Student: The target is a PEGA domain-containing protein from a marine sediment metagenome, possibly just one domain of it, and the binder is a nanobody.

Target sequence: MPVTTTKIVPFLEKAELSVNTTPVKGDVAIDGKRWGKAPLLGQFAAGSYEISFGAVEGYDSPGPERVTLRAGVLIGVTAEYKGAEERRLRVRYA

Starting nanobody: QVQLQESGGGLVQPGGSLRLSCTASESDDNILGMGWYRQISGKERELVARINLVLDTTDYSDSVKGRFTITRDNTKNTVYLQMNSLKRGDTAVYYCNAYRWTGNGLEEIWGQGTQVTVSS

The two are predicted to dock like this:
């Protein structure tokens, strides 16, 4: 489940986006262009962007998210990978 | 629990220089940015300088561009603010700030502040 944090950064003319993933570090793309492996922080022109997440062995990738970035605002996004070990562990110990 | 420790504040004449230091209590790859804010008496806390530790880029407020420089050490747990050509209007409490990811999301950490006084 994604979690978004907003902070106002005075005197910046650009937007900022930070993206993290849990419990594993995933590759992150913005509008289809690879950005890097989470956690990431970068500056962007104001606008709407699609965040997508690369595959990690043993996990189901989170679906893409759309964010709107505004000048002077830092937005933080967390995306969760769901693992096959998590499902198996729950069944064994439930 | 990452804590920030500031040092380097003091009294200086106009035109002088000071160097502020801020050290995070532990090295942490989840610290993505660090910077300096200041609070001039009677005003809101304002950004002075920041460094993006992922991209290694810097931002400065217009009032300090060309006079202040933010740098970091190779461990990424300490940042410095070199303040040159200081003016009376730079008198403020300077706070170190950091952004880090935790289990509760993206969180801010603040230092306790260090006083810089520019007076003849």
């Amino acid at each position: 489940m994604p979690v978004t944090t907003t902070k106002i950064v005075p005197f910046l003319e650009k937007a900022e986006l930070s993206v993290n993933t849990t419990p594993v570090k995933g590759d992150v793309a913005i509008d289809g262009k690879r950005w890097g492996k989470a956690p990431l922080l970068g500056q962007f022109a104001a606008g709407s962007y699609e965040i997508s997440f690369g595959a990690v062995e043993g996990y189901d990738s989170p679906g893409p998210e759309r964010v709107t970035l505004r000048a002077g605002v830092l937005i933080g996004v967390t995306a969760e990978y769901k693992g096959a070990e998590e499902r198996r562990l729950r069944v064994r110990y439930a | 629990q990452v804590q920030l420790q500031e040092s380097g504040g003091g009294l200086v004449q106009p035109g002088g220089s000071l160097r502020l230091s801020c050290t995070a209590s532990e090295s942490d790859d989840n610290i993505l940015g660090m910077g300096w804010y200041r609070q001039i008496s009677g005003k809101e806390r304002e950004l002075v300088a920041r460094i993006n530790l992922v991209l290694d880029t810097t931002d400065y407020s217009d009032s300090v561009k060309g006079r202040f420089t933010i740098t970091r050490d190779n461990t990424k747990n300490t940042v410095y603010l070199q303040m040159n050509s200081l003016k009376r209007g730079d008198t403020a409490v300077y706070y170190c700030n950091a952004y880090r990811w935790t289990g509760n999301g993206l969180e801010e950490i603040w230092g306790q502040g260090t006083q810089v006084t520019v007076s003849s």

Where does the nanobody sit?

Tutor: Mostly against the target's strands and neighbouring loops. Numbering sequentially along each chain, not by an antibody scheme, CDR1 meets target Pro39, CDR2 meets Glu16, Leu41 and Gln43, and CDR3 spans Lys7, Ser18 to Asn20, Leu74, Gly76 and Val77. All structures and effects on binding here are computed predictions, not measurements.

Student: The first trial is L55F, in CDR2. Binder Leu55 only grazes target Leu41, Gly42 and Gln43. What happens?

Tutor: By the model, the variant is far less likely to bind. It has no reliable pose, so contacts cannot tell us why. The starting design remains the current lead.

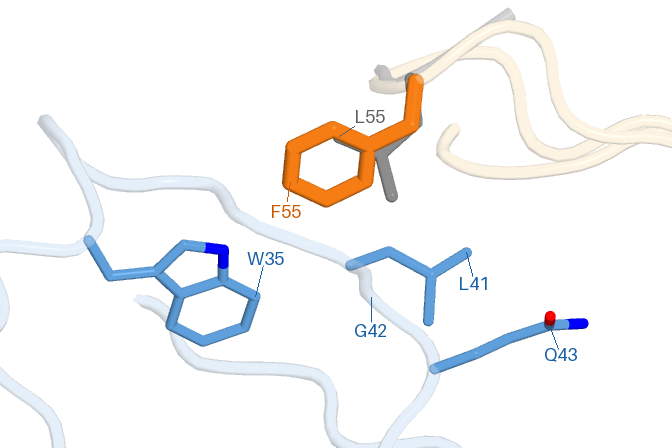
L55F near target Trp35, Leu41, Gly42 and Gln43, with the old side chain gray, the new one orange and target residues blue. Each close-up shows one of several predicted models, with close polar atoms joined by dashes; only those that persist from model to model count as bonds in the text.

Student: What about L32I+D59N+L106G? Binder Leu32 rests on target Pro39, and Leu106 on Leu74. Asp59 hydrogen bonds to target Gln43 but lies near the like-charged Glu16.

Tutor: This is predicted to be much less likely to bind, with no dependable placement. Asparagine should relieve the charge repulsion, but glycine removes a packing side chain and isoleucine reshapes another, which may outweigh any benefit.

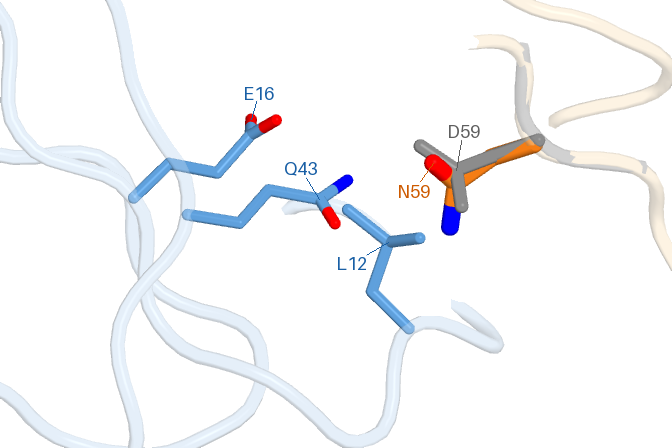
D59N, laid onto the earlier design's pose, with target Leu12, Glu16 and Gln43.

Student: And L32W+Y99H? Besides Leu32 on target Pro39, that changes CDR3's Tyr99, which lies against target Lys7 and Leu74.

Tutor: The model makes binding far less likely and cannot settle on a pose. Tryptophan may be too bulky, or histidine too polar beside Leu74; the trial cannot separate them.

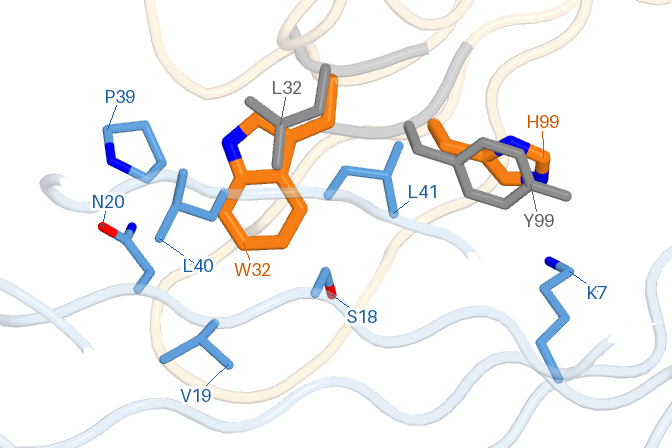
L32W+Y99H with target Lys7, Ser18, Val19, Asn20, Pro39, Leu40 and Leu41.

Student: Next is L32V+R50H. Leu32 covers target Pro39, and CDR2's Arg50 forms a salt bridge with target Glu16.

Tutor: Less likely to bind, by the model, and its position is uncertain. Both replacements are shorter, and histidine is mostly uncharged, so both contacts could suffer.

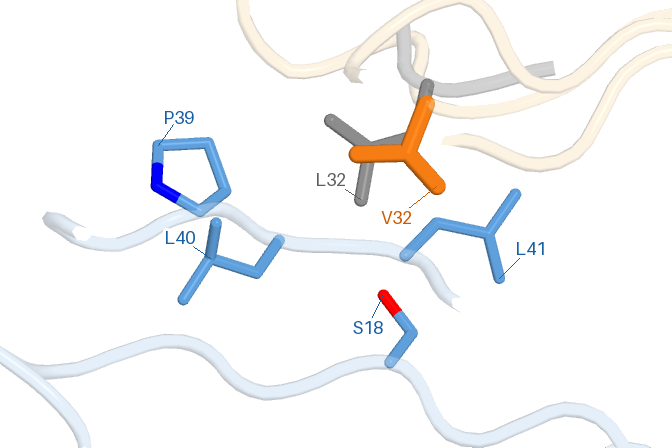
L32V with target Ser18, Pro39, Leu40 and Leu41.

Student: What does G105R do? Gly105, in CDR3, has no consistent contact with the target.

Tutor: The model finds it more likely to bind, so it becomes the current lead. Arg105 merely brushes target Thr5, while binder Asn104 now packs against target Thr78. Replacing a flexible glycine may steady the loop, since the arginine itself touches so little.

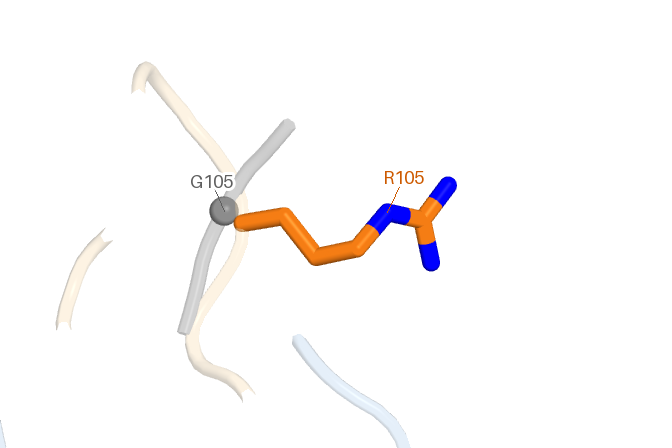
G105R, with no target residue close enough to be drawn.

Student: On that background comes L55I+Y99M. Leu55 skims target Leu41 and Gly42, and Tyr99 leans on target Leu74.

Tutor: Binding becomes far less likely in the prediction, and no trustworthy pose emerges. Both replacements are hydrophobic, so greasiness alone is apparently not enough. The current lead stays.

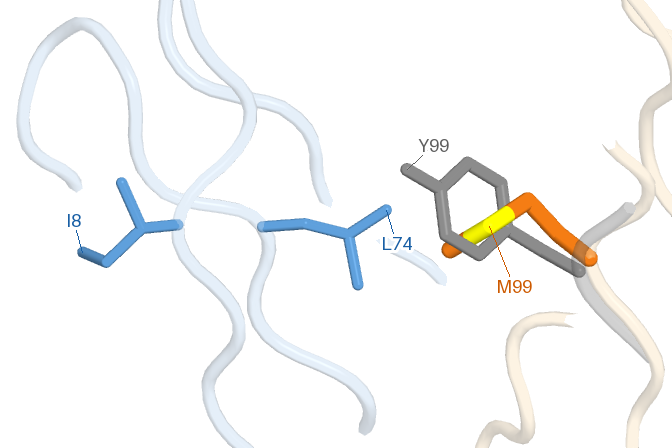
Y99M with target Ile8 and Leu74.

Student: How about Y99L+E108N? Tyr99 sits on target Leu74, and CDR3's Glu108 has no stable contact in the current lead.

Tutor: This pair is far more likely to bind, by the model, and both substitutions are carried forward. Leu99 packs against target Leu41 as well as Leu74, and Asn108 against Ile8. Binder Asp59 and Asn104 gain hydrogen bonds to target Gln43 and Thr78, though Leu106 leaves Thr5. A compact, branched side chain plausibly fits between the target leucines better than a ring or methionine, but Asn108 may share the credit.

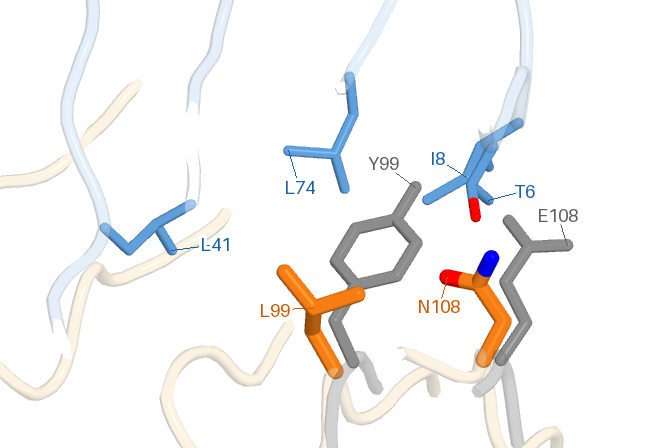
Y99L+E108N with target Thr6, Ile8, Leu41 and Leu74.

Student: Then D29N+L32I+N52D. Binder Asp29 forms a salt bridge with target Lys25, Leu32 now contacts Pro39 and Leu41, and Asn52 packs against Leu41 and hydrogen bonds to its backbone.

Tutor: The prediction is that it is much less likely to bind, with no convincing pose. Asn29 gives up the charge pairing, and aspartate at 52 cannot donate a side-chain hydrogen bond as asparagine can. Either could matter, as could Ile32.

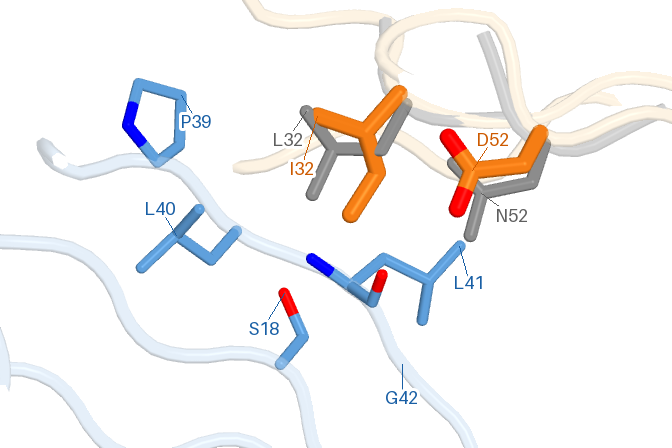
L32I+N52D, laid onto the earlier design's pose, with target Ser18, Pro39, Leu40, Leu41 and Gly42.

Student: What of L55F+R100M+T102V? Leu55 still only grazes target Leu41 and Gly42, while CDR3's Arg100 and Thr102 make no lasting contact.

Tutor: By the model, it is more likely to bind, and it takes over as the current lead. Phe55 packs against target Trp35 and Leu40; Met100 and Val102 stay clear of the target. Binder Val54, Asp59 and Leu106 gain packing on target Leu40, Leu12 and Ser18 respectively, while Asn104 loses its hydrogen bond to Thr78. L55F alone fares badly in the starting design, so the ring probably suits this hydrophobic patch only with the earlier or accompanying CDR3 substitutions.

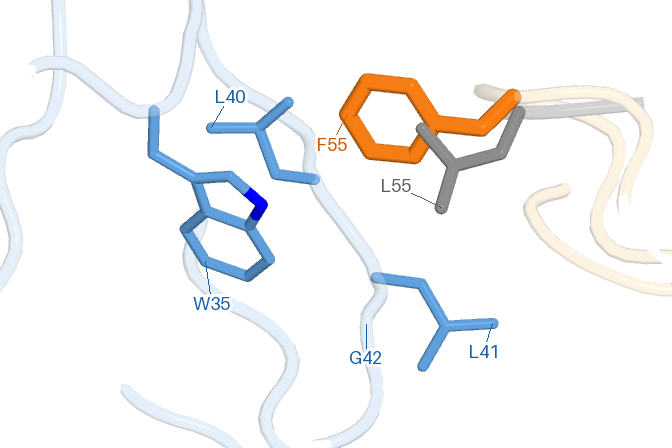
L55F with target Trp35, Leu40, Leu41 and Gly42.

Student: And V54A+D59F, both in CDR2? Val54 rests on target Leu40. Asp59 touches target Leu12 and hydrogen bonds to Gln43.

Tutor: Far less likely to bind, according to the model. Phe59 packs against target Phe11 and Leu12 but cannot keep the hydrogen bond, and Ala54 falls short of Leu40. Binder Phe55 also loses Trp35, and Leu106 loses Ser18. The new aromatic contact seems a poor trade.

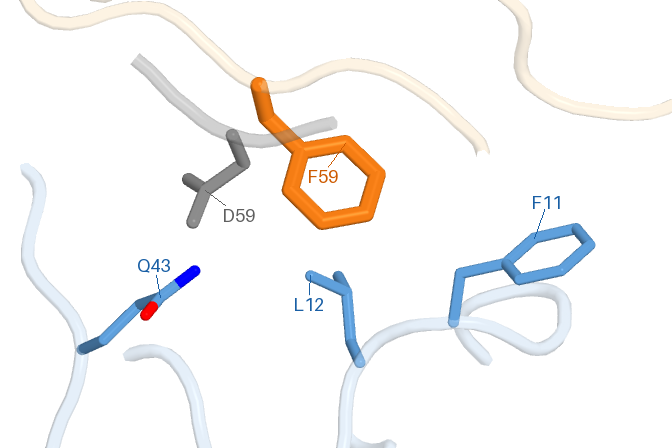
D59F with target Phe11, Leu12 and Gln43.

Student: Now L32D+N52L+L106Y. Leu32 lies on target Pro39 and Leu41, and Asn52 bonds to Leu41's backbone. Leu106 packs against target Ser18 and Leu74, with a backbone hydrogen bond to Lys7.

Tutor: The model rates it much less likely to bind and cannot place it reliably. A charge on a hydrophobic patch, a lost hydrogen-bonding group and a bulkier ring are all possible causes.

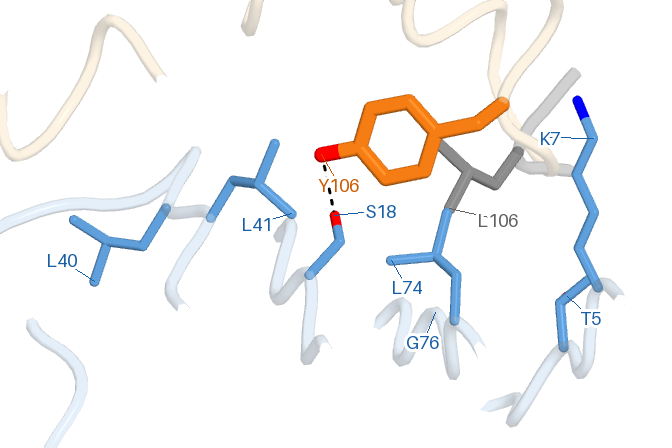
L106Y with target Thr5, Lys7, Ser18, Leu40, Leu41, Leu74 and Gly76.

Student: What about N52I+L106R, where Asn52 holds target Leu41's backbone and Leu106 meets Lys7, Ser18 and Leu74?

Tutor: Here too, predicted binding is far less likely. Ile52 packs against target Leu41 and Gln43 without the hydrogen bond. Arg106 only skims Ser18, Leu74 and Gly76, and the backbone bond to Lys7 goes. Binder Asn30 gains a hydrogen bond to target Lys25 and Leu32 reaches Leu40, but Phe55, Asp59 and Leu99 lose packing on Leu40, Leu12 and Leu41. Those backbone bonds may help keep the loops aligned.

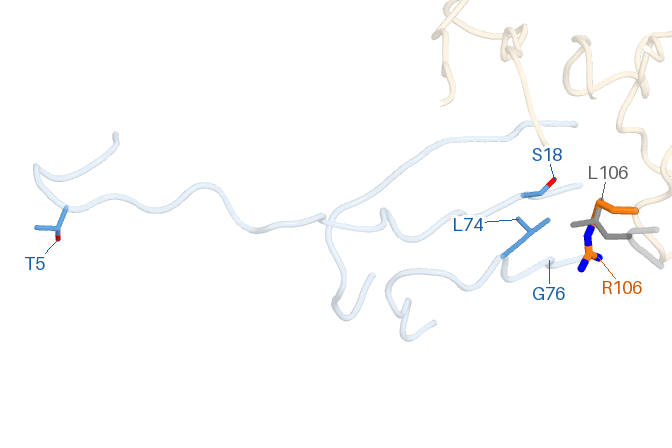
L106R with target Thr5, Ser18, Leu74 and Gly76.

Student: Next, R50S+F55Y+N104D. Arg50 pairs with target Glu16, Phe55 lies against Trp35 and Leu40, and Asn104 has a backbone hydrogen bond to Thr5.

Tutor: This variant is less likely to bind, by the model. Ser50 makes no steady contact, Tyr55 trades its packing for a hydrogen bond to target Trp35, and Asp104 rests on Thr78 instead. The missing salt bridge is a reasonable suspect, consistent with the His50 variant, though neither isolates it.

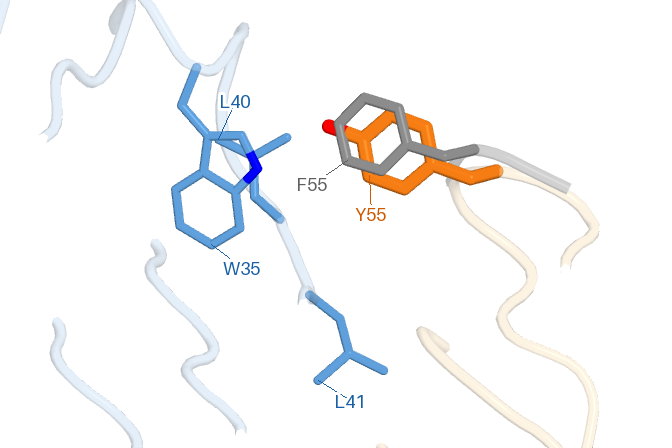
F55Y with target Trp35, Leu40 and Leu41.

Student: And I31R+V54I+N104T? CDR1's Ile31 has no regular contact, Val54 sits on target Leu40, and Asn104 bonds to Thr5.

Tutor: The model finds it about as likely to bind, so the current lead stands. Arg31 stays off the target, and Ile54 lightly touches Pro39, Leu40 and Leu41. Thr104 packs against target Thr78 and makes a backbone hydrogen bond there. Binder Asn30 gains a hydrogen bond to Lys25, while Leu106 loses Ser18. The exchanges appear to balance.

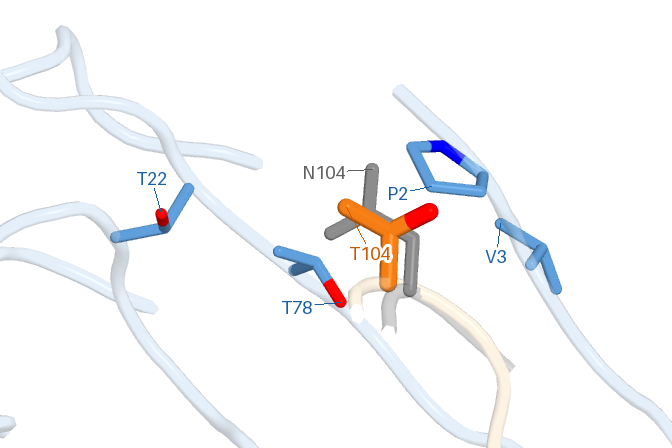
N104T with target Pro2, Val3, Thr22 and Thr78.

Student: What does V54I do alone, given Val54's packing on target Leu40?

Tutor: It leaves the predicted likelihood of binding essentially unchanged and is not kept. Ile54 again brushes target Pro39, Leu40 and Leu41, and binder Asp59 loses Leu12. The extra carbon seems tolerated without adding useful packing.

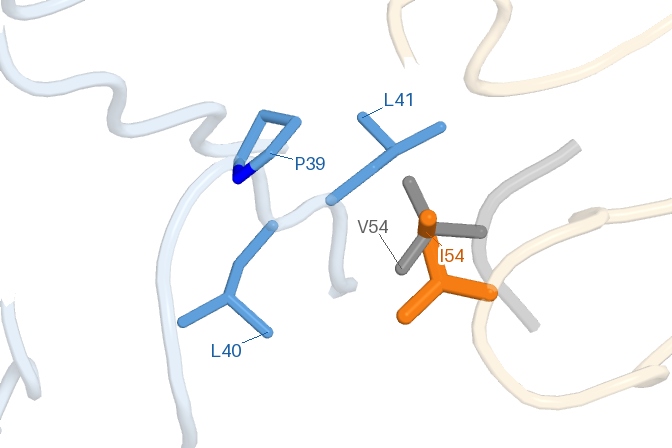
V54I with target Pro39, Leu40 and Leu41.

Student: Then L32G+E107L. Leu32 covers target Pro39 and Leu41, and CDR3's Glu107 forms a salt bridge with target Lys7.

Tutor: By the model, binding is far less likely, and no firm pose remains. Glycine strips away the packing and leucine cannot pair with a charge, so either loss could be responsible.

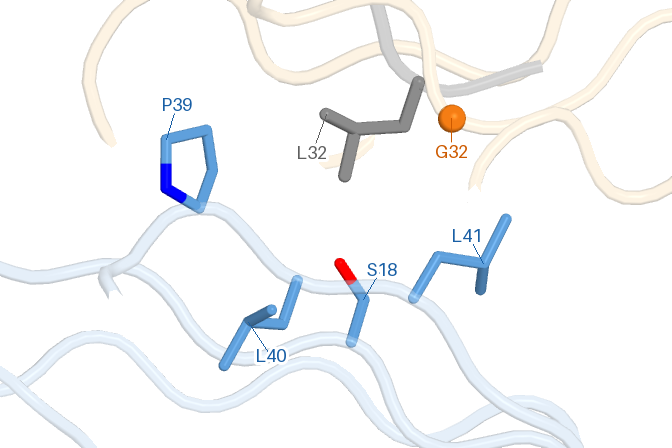
L32G with target Ser18, Pro39, Leu40 and Leu41.

Student: Which design comes out best overall?

Tutor: The one carrying L55F+Y99L+R100M+T102V+G105R+E108N. By the model, it is far more likely to bind than the starting design, and its interface is confidently predicted.

Final nanobody: QVQLQESGGGLVQPGGSLRLSCTASESDDNILGMGWYRQISGKERELVARINLVFDTTDYSDSVKGRFTITRDNTKNTVYLQMNSLKRGDTAVYYCNALMWVGNRLENIWGQGTQVTVSS

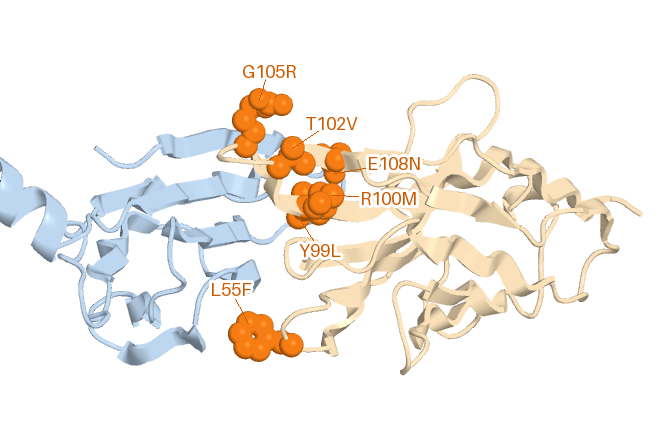
The whole final complex, with the target pale blue, the binder pale orange and side chains that differ from the start as orange spheres.

Student: So what does this target want from a binder?

Tutor: The predictions favor well-fitted hydrophobic side chains around target Leu41 and Leu74: binder Leu32 on Pro39 and Leu41, Leu99 between Leu41 and Leu74, and Leu106 on Ser18 and Leu74. Valine or isoleucine serves at 54, and Phe55 suits target Trp35 and Leu40, though only alongside the CDR3 substitutions. Binder Trp101, never varied, hydrogen bonds to target Ser18 and spreads over Asn20 and Gly76 to Thr78, while framework Leu47 covers Phe11 and Leu12.

They also favor specific polar partners: binder Arg50 for target Glu16, Glu107 for Lys7, Asn52 for Leu41's backbone and Asp59 for Gln43. The CDR3 backbone bonds to target Thr5 and Lys7, and arginine is preferred over glycine at 105, despite touching little.

The predictions argue against reshaping Leu32 or Leu106, breaking those salt bridges, or swapping the hydrogen-bonding residues at 52 and 59 for hydrophobic ones. Those warnings all come from combined substitutions, so each position's share remains uncertain.